Q: What is the target, and where does the binder sit?

A: It is RsfS, the ribosomal silencing factor, from Acidobacteriota. An antibody Fv covers a site where hydrophobic strand residues meet loops and a helical stretch. Nothing here was measured: all structures and binding effects are computed.

Q: Here is the target: MCILSHYSTIRSGAILSGADRNQPDTPLWLVAVRAAESKKATEIKVLDLTGVTSFTDCFVVCTGANARQIQAITEEIGLKLKEHGEFPISMEGYNQAEWVLVDYGDFLVHIFSPRSRAYYDLERLWRNARNVEIPAA

And here is the starting Fv: VH: QVQLVQSGGGLVKPGGSLRLSCAASGFTSRFSLYSWIRQAPGKGLEWVSDIIIEIDTKEYADFVKGRLTISRDNVKNSMYLHMNSLRVEDTAVYYCARRDLFRQVWGQGTLVTVSA VL: EIVMTQSPGTLSLSPGETATLSCRASQMVSEDGIAWYQQRRGQAPRLLIYGASARFTDTPDRFRGSGSGTDFILTISRLEPEDFAVYYCQYRSKDEITFGQGTKLEIK

Co-folded model of the target and the binder:
Amino acid sequence: MCILSHYSTIRSGAILSGADRNQPDTPLWLVAVRAAESKKATEIKVLDLTGVTSFTDCFVVCTGANARQIQAITEEIGLKLKEHGEFPISMEGYNQAEWVLVDYGDFLVHIFSPRSRAYYDLERLWRNARNVEIPAA
Amino acid sequence: QVQLVQSGGGLVKPGGSLRLSCAASGFTSRFSLYSWIRQAPGKGLEWVSDIIIEIDTKEYADFVKGRLTISRDNVKNSMYLHMNSLRVEDTAVYYCARRDLFRQVWGQGTLVTVSA
Amino acid sequence: EIVMTQSPGTLSLSPGETATLSCRASQMVSEDGIAWYQQRRGQAPRLLIYGASARFTDTPDRFRGSGSGTDFILTISRLEPEDFAVYYCQYRSKDEITFGQGTKLEIK
């Protein structure tokens, strides 16, 4: 499912011994959600696409109030996922900061302004898709 | 360099069927959001449907539900509007449009005429 | 069932003048869902304004959108010959997508 495809076992700076392997890591989509929350993103939703398409496992969708906040959200997501060894395949829309689309392969991150969220209207197209419950911080 | 090329229109009798084609070229984005919009001769614009190609999700206007369906051919980079049980009031120019992050691209329009 | 009503139906002006086009919703709507399209004779429509006031890519700065609630305005300053076209407002929400009936801006 969406959660299982986003694990990372790599630790920065650690020397791995044969004696101990890690507890399950935070799902990578949740790392992105927490990064977005830390930059005060709103309307954060995670949509499970498994069983719907093989294109990706889920969408992480959120809203920033203005261009600077949208860019800050994008940068924080990038930073936190980099700490987990995860890098985007592509990023579009960063400079315009009306809709930033970051493709991590197993999940896509959409960061909208309020008006672009309404204009592109992606939620209309997935109104019947399953929302993933976001764990409390 | 980016373009949408439409085909497949024509004259059909009420109750008949047509397939409209919208072929995309020059696009590099992995995420594709399309719309179909129609315009009866001398009239205004009317939304018909939206589709996200990559996740195969679609929404249709109430007036066309059950009569119009969309399919895709990712190899040919094409989208098809399958029109069934056509009525005289479906007579219009049908546009496909792609709503990209940086640009909006429209096909040239395809006339569908439904007449006895 | 939101109806978007545009006025005037036809507006006759000369190049260099300023056009003011109105779009009224039948009930309160979020301005985030309001867009304006231009359609020149014999061409496909194009997006000019979204979110009531945001200019889309390559929209000249002489196009200005404004309004909230039920009343929305497209203002076109310093009219150019290519601006004489039909203009449509659109409302988009999770429940519906609807266009106004259009305002034809014609050369006097």
């Amino acid at each position: 499912m969406c959660i299982l495809s986003h694990y990372s076992t790599i630790r920065s700076g650690a020397i791995l011994s044969g004696a101990d392997r890690n507890q399950p890591d935070t799902p990578l989509w949740l790392v992105a959600v927490r990064a977005a929350e830390s930059k005060k993103a709103t309307e954060i939703k995670v949509l499970d696409l498994t069983g719907v398409t093989s294109f990706t496992d889920c969408f992480v969708v959120c809203t920033g109030a203005n261009a600077r906040q949208i860019q800050a959200i994008t940068e924080e997501i990038g930073l936190k996922l980099k700490e987990h060894g995860e890098f985007p395949i592509s990023m579009e829309g960063y400079n315009q900061a009306e809709w930033v689309l970051v493709d991590y392969g197993d999940f896509l991150v959409h960061i909208f302004s309020p008006r672009s969220r309404a204009y592109y209207d992606l939620e209309r197209l997935w109104r019947n898709a399953r929302n993933v419950e976001i764990p409390a911080a | 360099q980016v373009q949408l090329v439409q085909s497949g229109g024509g004259l059909v009798k009420p109750g008949g069927s047509l397939r409209l084609s919208c072929a995309a070229s020059g696009f590099t984005s992995r995420f594709s959001l399309y719309s179909w919009i129609r315009q009866a001769p001398g009239k205004g614009l009317e939304w018909v449907s939206d589709i996200i190609i990559e996740i195969d999700t679609k929404e249709y206007a109430d007036f066309v539900k059950g009569r119009l369906t969309i399919s895709r051919d990712n190899v040919k980079n094409s989208m098809y509007l399958h029109m069934n049980s056509l009525r005289v009031e479906d007579t219009a120019v049908y546009y496909c449009a792609r709503r990209d992050l940086f640009r909006q691209v429209w096909g040239q329009g395809t006339l569908v005429t439904v007449s006895a | 069932e939101i109806v978007m009503t545009q006025s005037p139906g036809t507006l006759s002006l000369s190049p260099g003048e300023t056009a003011t086009l109105s779009c009224r919703a039948s009930q309160m709507v979020s301005e985030d869902g309001i867009a304006w399209y231009q359609q020149r004779r014999g061409q496909a429509p194009r997006l000019l304004i979204y979110g009531a006031s945001a200019r889309f890519t390559d929209t000249p700065d002489r196009f200005r959108g404004s309004g909230s609630g039920t009343d929305f305005i497209l203002t076109i300053s310093r009219l150019e010959p290519e601006d004489f076209a039909v203009y449509y407002c659109q409302y988009r929400s999770k429940d519906e997508i609807t266009f106004g009936q259009g305002t034809k801006l014609e050369i006097k």

How are residues named?

A: Numbering is sequential along each chain. Binder residues carry VH or VL, and all others are the target's.

Q: VL D32 rests against P114 and R115, and VL G51 grazes R115. Would VL D32->Q/G51->N strengthen the predicted grip?

A: No, it weakens the modelled grip. The glutamine contacts A118, while the asparagine meets Y119 and hydrogen-bonds to the R115 backbone. VH L33 loses Y120 and L122, suggesting a costly shift across the interface.

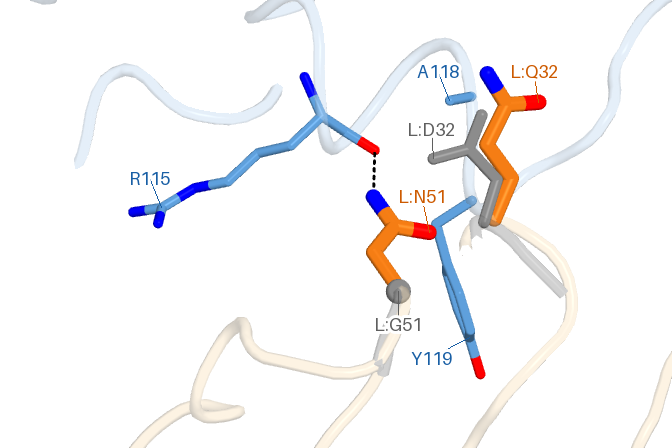
VL D32->Q/G51->N near R115, A118 and Y119, with old side chains gray, new ones orange and target residues blue. The close-ups each come from a single predicted structure, whose polar contacts are dashed; a bond that most other predictions lack is treated as absent in the text.

Q: VH F102 lies against G93 and Q96, and VL D95 brushes R124. Does VH F102->M/VL D95->I enhance predicted binding?

A: No, computed binding is about the same. Methionine keeps Q96, and isoleucine finds no lasting contact. The aromatic ring may be dispensable here.

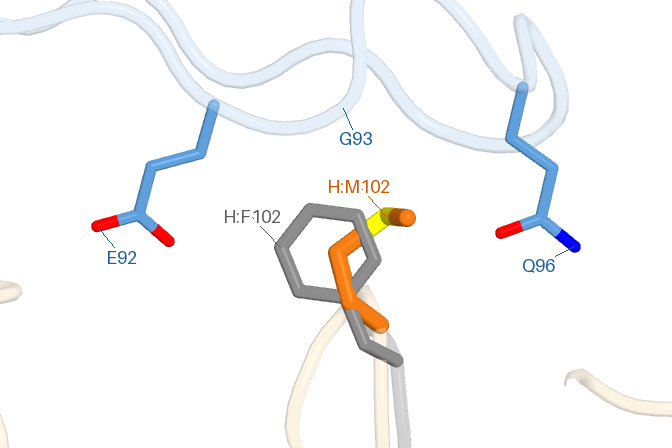
VH F102->M beside E92, G93 and Q96.

Q: VL K94 hydrogen-bonds through its backbone to R124 and R127. What is expected of VL K94->N?

A: Binding is likely comparable. Asparagine only skims D121, E123 and R124, so those bonds may contribute little.

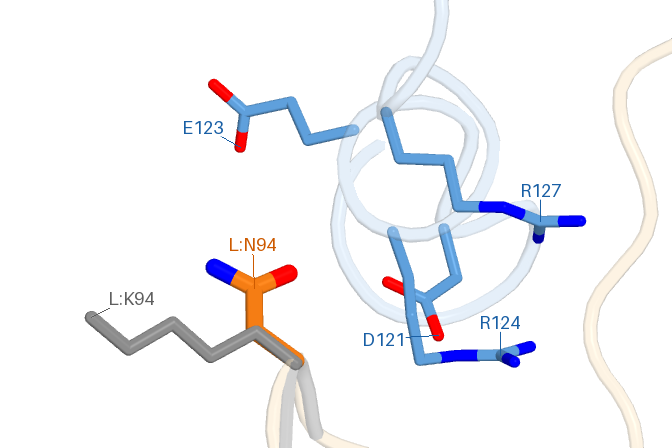
VL K94->N near D121, E123, R124 and R127.

Q: VH F31 contacts F59, W99, L101, H110 and L122. Would VH F31->I tighten the modelled grip?

A: Yes, it strengthens predicted binding, and this variant becomes the working design. Isoleucine sits against F55, W99 and L101, while VH R30 and VH F102 gain backbone hydrogen bonds to E92 and Y120 respectively. A smaller hydrophobic side chain may let the loops settle better.

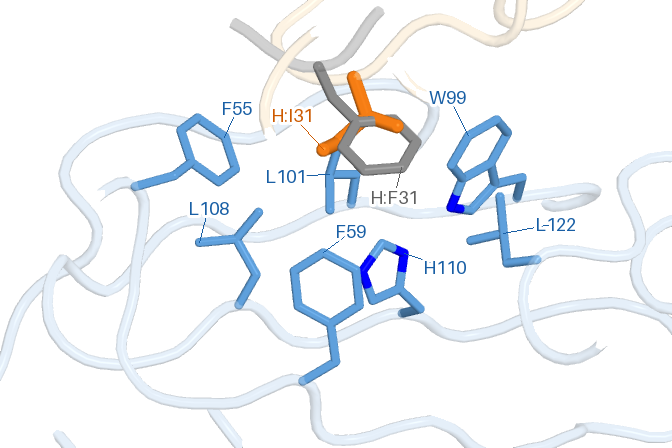
VH F31->I among F55, F59, W99 and L101.

Q: VH I52 touches L125 and W126, and VH L101 touches E92 and W99. Does VH I52->L/L101->I enhance computed binding?

A: Yes, it enhances predicted binding, and both substitutions are kept. VH L52 contacts L122 and L125, and VH I101 adds the target's L101. Moving the side-chain branches probably improves the fit, though neither substitution can be credited alone.

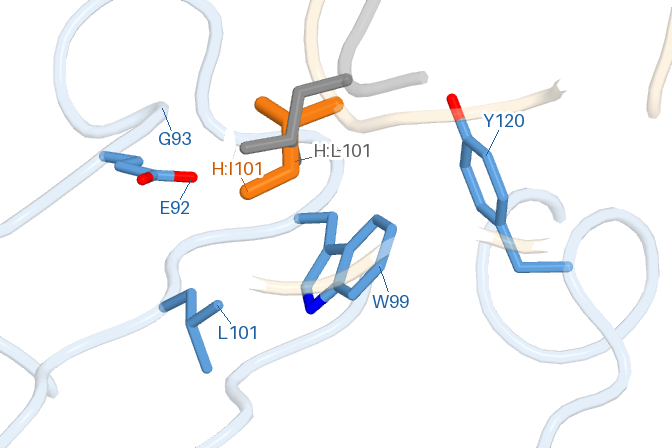
VH L101->I beside the target's E92, W99 and L101.

Q: VH R30 touches F55 and L101, bonds through its backbone to E92 and forms a salt bridge with D103. VH Q104 hydrogen-bonds to Y119. What is expected of VH R30->Y/Q104->L?

A: Binding is likely much impaired. Tyrosine adds L108 but replaces the salt bridge with a hydrogen bond, and leucine hardly reaches Y119. Either polar loss could be responsible.

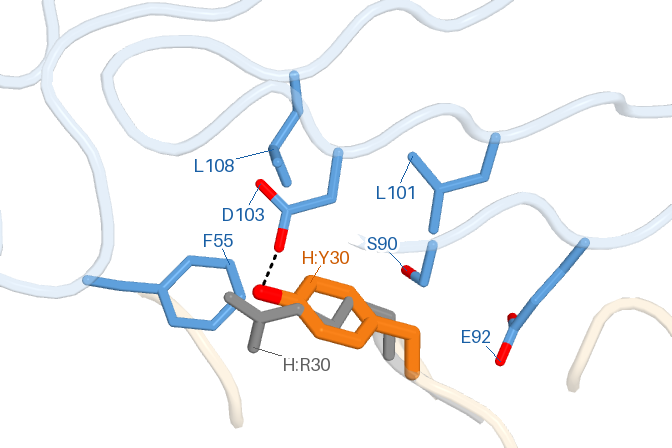
VH R30->Y near F55, E92, D103 and L108.

Q: VH L52 lies against L122 and L125. Would VH L52->F strengthen the predicted grip?

A: No, the modelled grip weakens. Phenylalanine keeps both and adds F59 and W126, so the contacts alone don't explain it. The ring may be too bulky to sit comfortably.

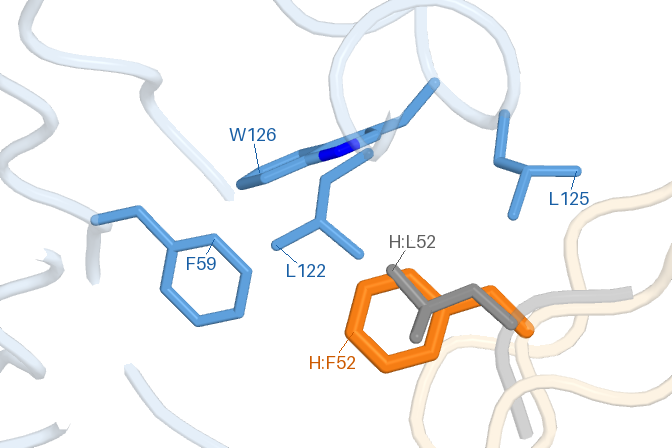
VH L52->F among F59, L122, L125 and W126.

Q: VH L33 nestles against Y120 and L122, and VL D95 grazes R124 and R127. Does VH L33->K/VL D95->N enhance modelled binding?

A: No, it sharply reduces predicted binding. Lysine contacts L122 and L125 and bonds to the Y120 backbone, while asparagine just brushes R124. VH R99 loses its bond to Y119. Placing a charge among leucines is the likeliest cost.

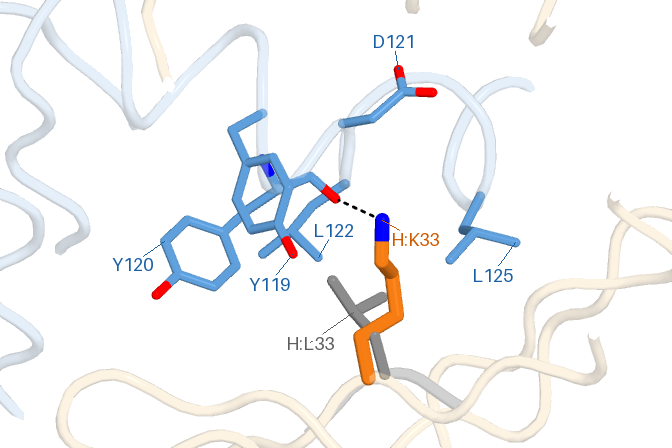
VH L33->K near Y120, L122 and L125.

Q: VH D50 touches L125, and the VL S93 backbone bonds to R124. What is the expected outcome of VH D50->S/VL S93->G?

A: Binding is likely far weaker. Serine nearly loses L125, glycine keeps the backbone bond, and VH I101 loses L101. Poorer packing or a floppier loop could contribute, but the size of the drop is hard to explain.

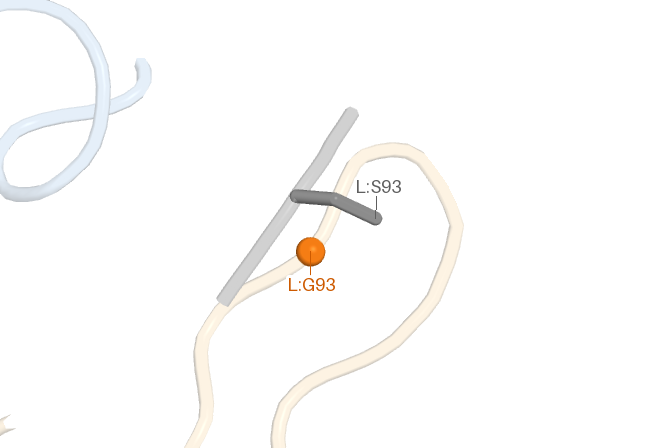
VL S93->G, with no target residue close enough to draw.

Q: VH L52 contacts L122 and L125. VL R92 touches Y119 and pairs with D121, close to the like-charged R124. Would VH L52->F/VL R92->Y firm up the modelled grip?

A: No, it weakens the predicted grip. Phenylalanine again adds F59 and W126, while tyrosine meets A118 and Y119 without the salt bridge. The phenylalanine is unfavorable alone, so the tyrosine's share is unclear.

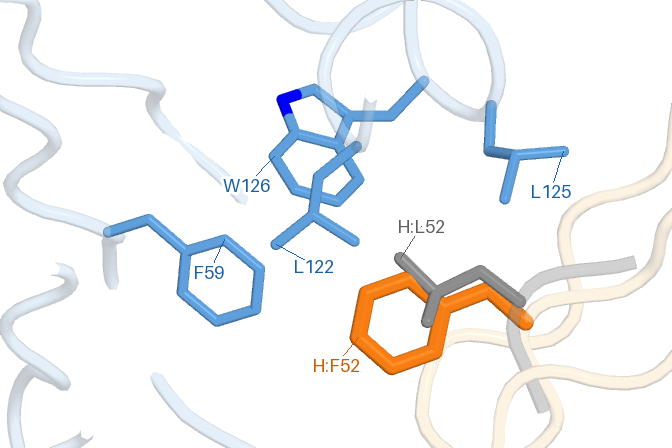
VH L52->F in the paired variant, beside F59, L122, L125 and W126.

Q: VL K94 sits near the positive K45 and makes backbone bonds to R124 and R127. Does VL K94->W enhance predicted binding?

A: No, computed binding is essentially unaltered. Tryptophan keeps both bonds and leans on E123, R124 and R127. With asparagine also neutral, this side chain seems to matter little.

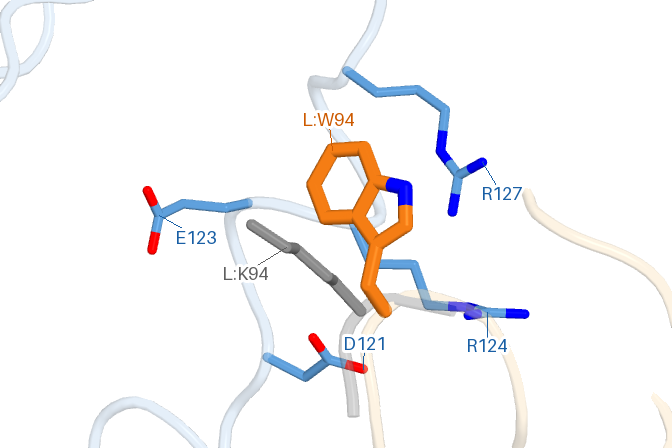
VL K94->W near E123, R124 and R127.

Q: VH L33 rests on Y120 and L122. How is VH L33->W expected to compare with the working design?

A: Binding is likely greatly impaired, although tryptophan adds W99 and L125. Taken with the lysine variant, this suggests a space suited to a modest, uncharged side chain.

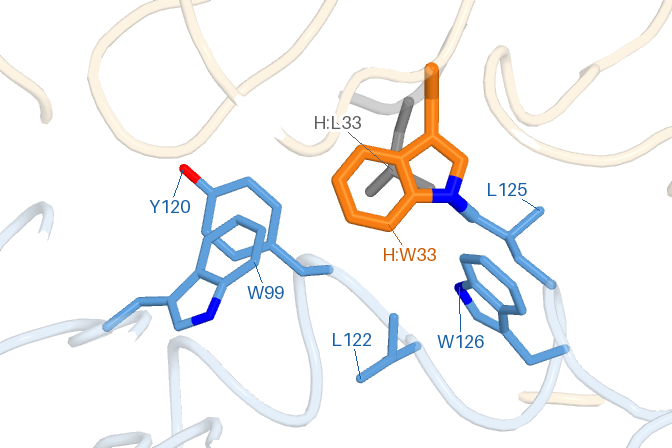
VH L33->W among W99, Y120, L122 and L125.

Q: VH E59 touches R124 and L125 and forms a salt bridge with R127. VH I101 contacts E92, W99 and L101. Would VH E59->R/I101->T strengthen the computed grip?

A: No, the predicted grip is much weaker. Arginine pairs with D121 but gives up R127 and sits near the positive R124. Threonine keeps the same neighbors with a more polar side chain. Repulsion and poorer hydrophobic packing are both plausible causes.

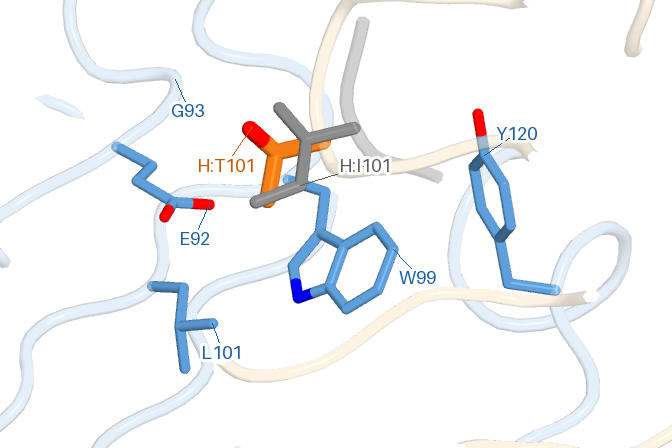
VH I101->T beside E92, W99 and L101.

Q: VH I55 lies against L49, T53 and F59. Does VH I55->L enhance modelled binding?

A: Yes, predicted binding improves, and the substitution joins the working design. Leucine trades T53 for W126, perhaps fitting this hydrophobic patch better. New hydrogen bonds also link VH S29 to E92 and VH R99 to the Y120 backbone.

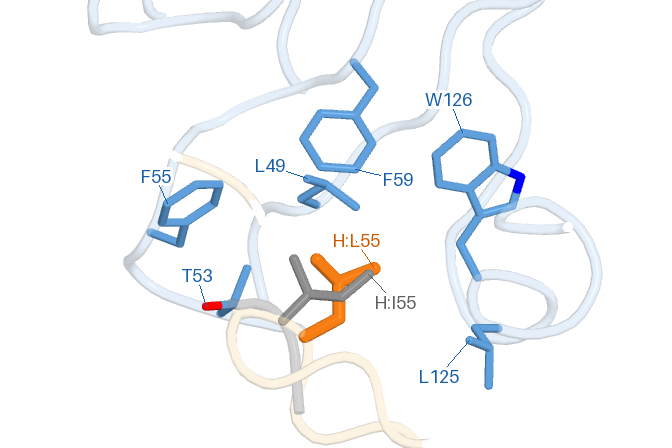
VH I55->L near L49, T53, F59 and W126.

Q: VH E54 touches F55 and bonds through its backbone to T53. VL D32 contacts P114 and R115. What is expected of VH E54->Q/VL D32->Y?

A: Binding is likely comparable. Both replacements keep those contacts, which suggests that neither depends on a negative charge.

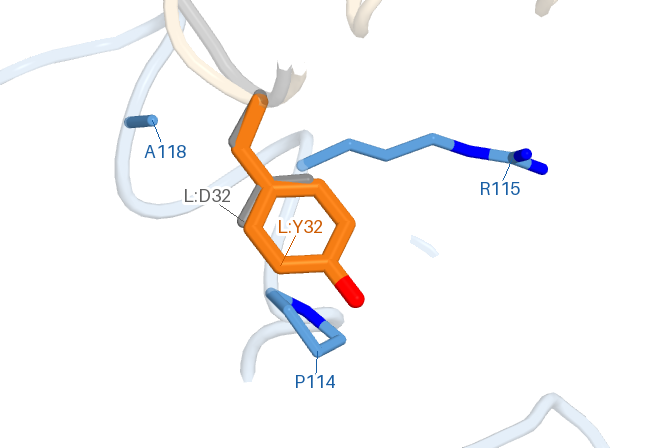
VL D32->Y beside P114, R115 and A118.

Q: VH T57 rests on L125 and hydrogen-bonds to its backbone. Would VH T57->S tighten the predicted grip?

A: No, modelled binding stays roughly where it was. Serine preserves both interactions, so threonine's methyl group appears unnecessary.

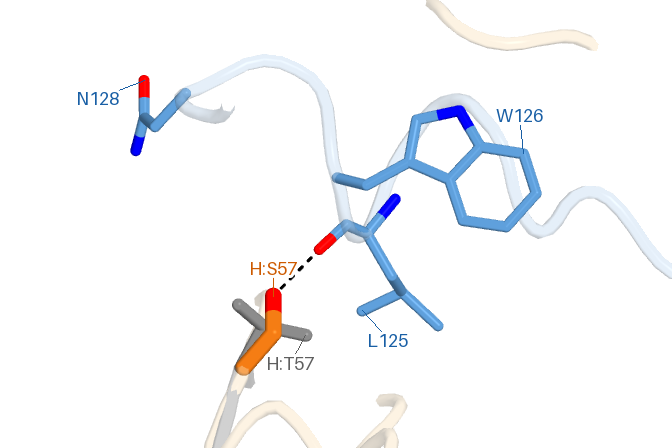
VH T57->S near L125, W126 and N128.

Q: The framework residue VL Y50 hydrogen-bonds to E98 and lies against R115, S116 and Y119. Does VL Y50->R enhance computed binding?

A: No, it reduces predicted binding. Arginine keeps Y119 and bonds to Y120, but loses E98 and S116 and brings positive charge near R115. Those costs probably outweigh the new bond.

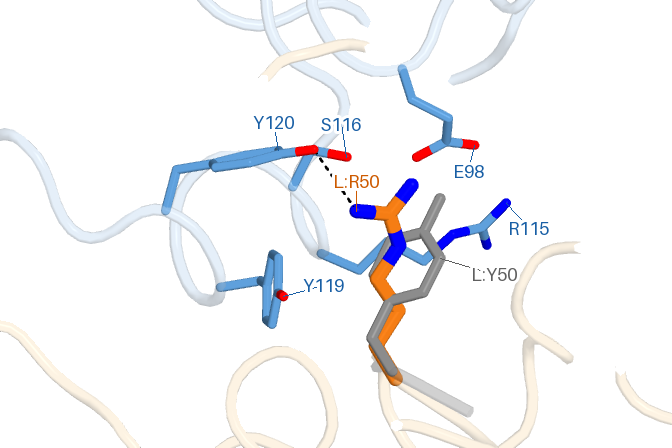
VL Y50->R among E98, R115, Y119 and Y120.

Q: Which design comes out best overall?

A: The one carrying VH F31->I/I52->L/I55->L/L101->I, which is predicted to bind far better than the start, with a confidently modelled interface. Its sequence is: VH: QVQLVQSGGGLVKPGGSLRLSCAASGFTSRISLYSWIRQAPGKGLEWVSDILIELDTKEYADFVKGRLTISRDNVKNSMYLHMNSLRVEDTAVYYCARRDIFRQVWGQGTLVTVSA VL: EIVMTQSPGTLSLSPGETATLSCRASQMVSEDGIAWYQQRRGQAPRLLIYGASARFTDTPDRFRGSGSGTDFILTISRLEPEDFAVYYCQYRSKDEITFGQGTKLEIK

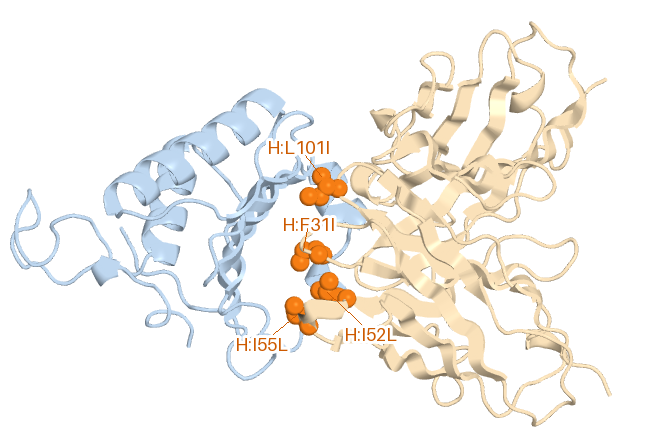
The final complex, with the target pale blue, the binder pale orange and the substituted side chains as orange spheres.

Q: What does this target want from a binder?

A: The predictions favor medium-sized aliphatic side chains across the three heavy-chain CDR loops. VH I31 and VH I101 cover W99 and L101, VH L33 meets Y120 and L122, VH L52 meets L125, and VH L55 reaches L49, F59 and W126.

Around that core, they favor keeping VL Y50 against E98 and the helix. The polar residues VH R30, VH D50, VH E59, VH Q104, VL R92 and VL S93 are also safer retained, though that evidence comes from paired substitutions. VL K94 tolerates very different side chains, and serine can stand in for VH T57.

They disfavor aromatic bulk at VH 33 and VH 52, and probably positive charge at VH 33 or facing R115 or R124. Shape seems to matter more than reach, since a larger side chain can touch more of this target and still lower predicted binding.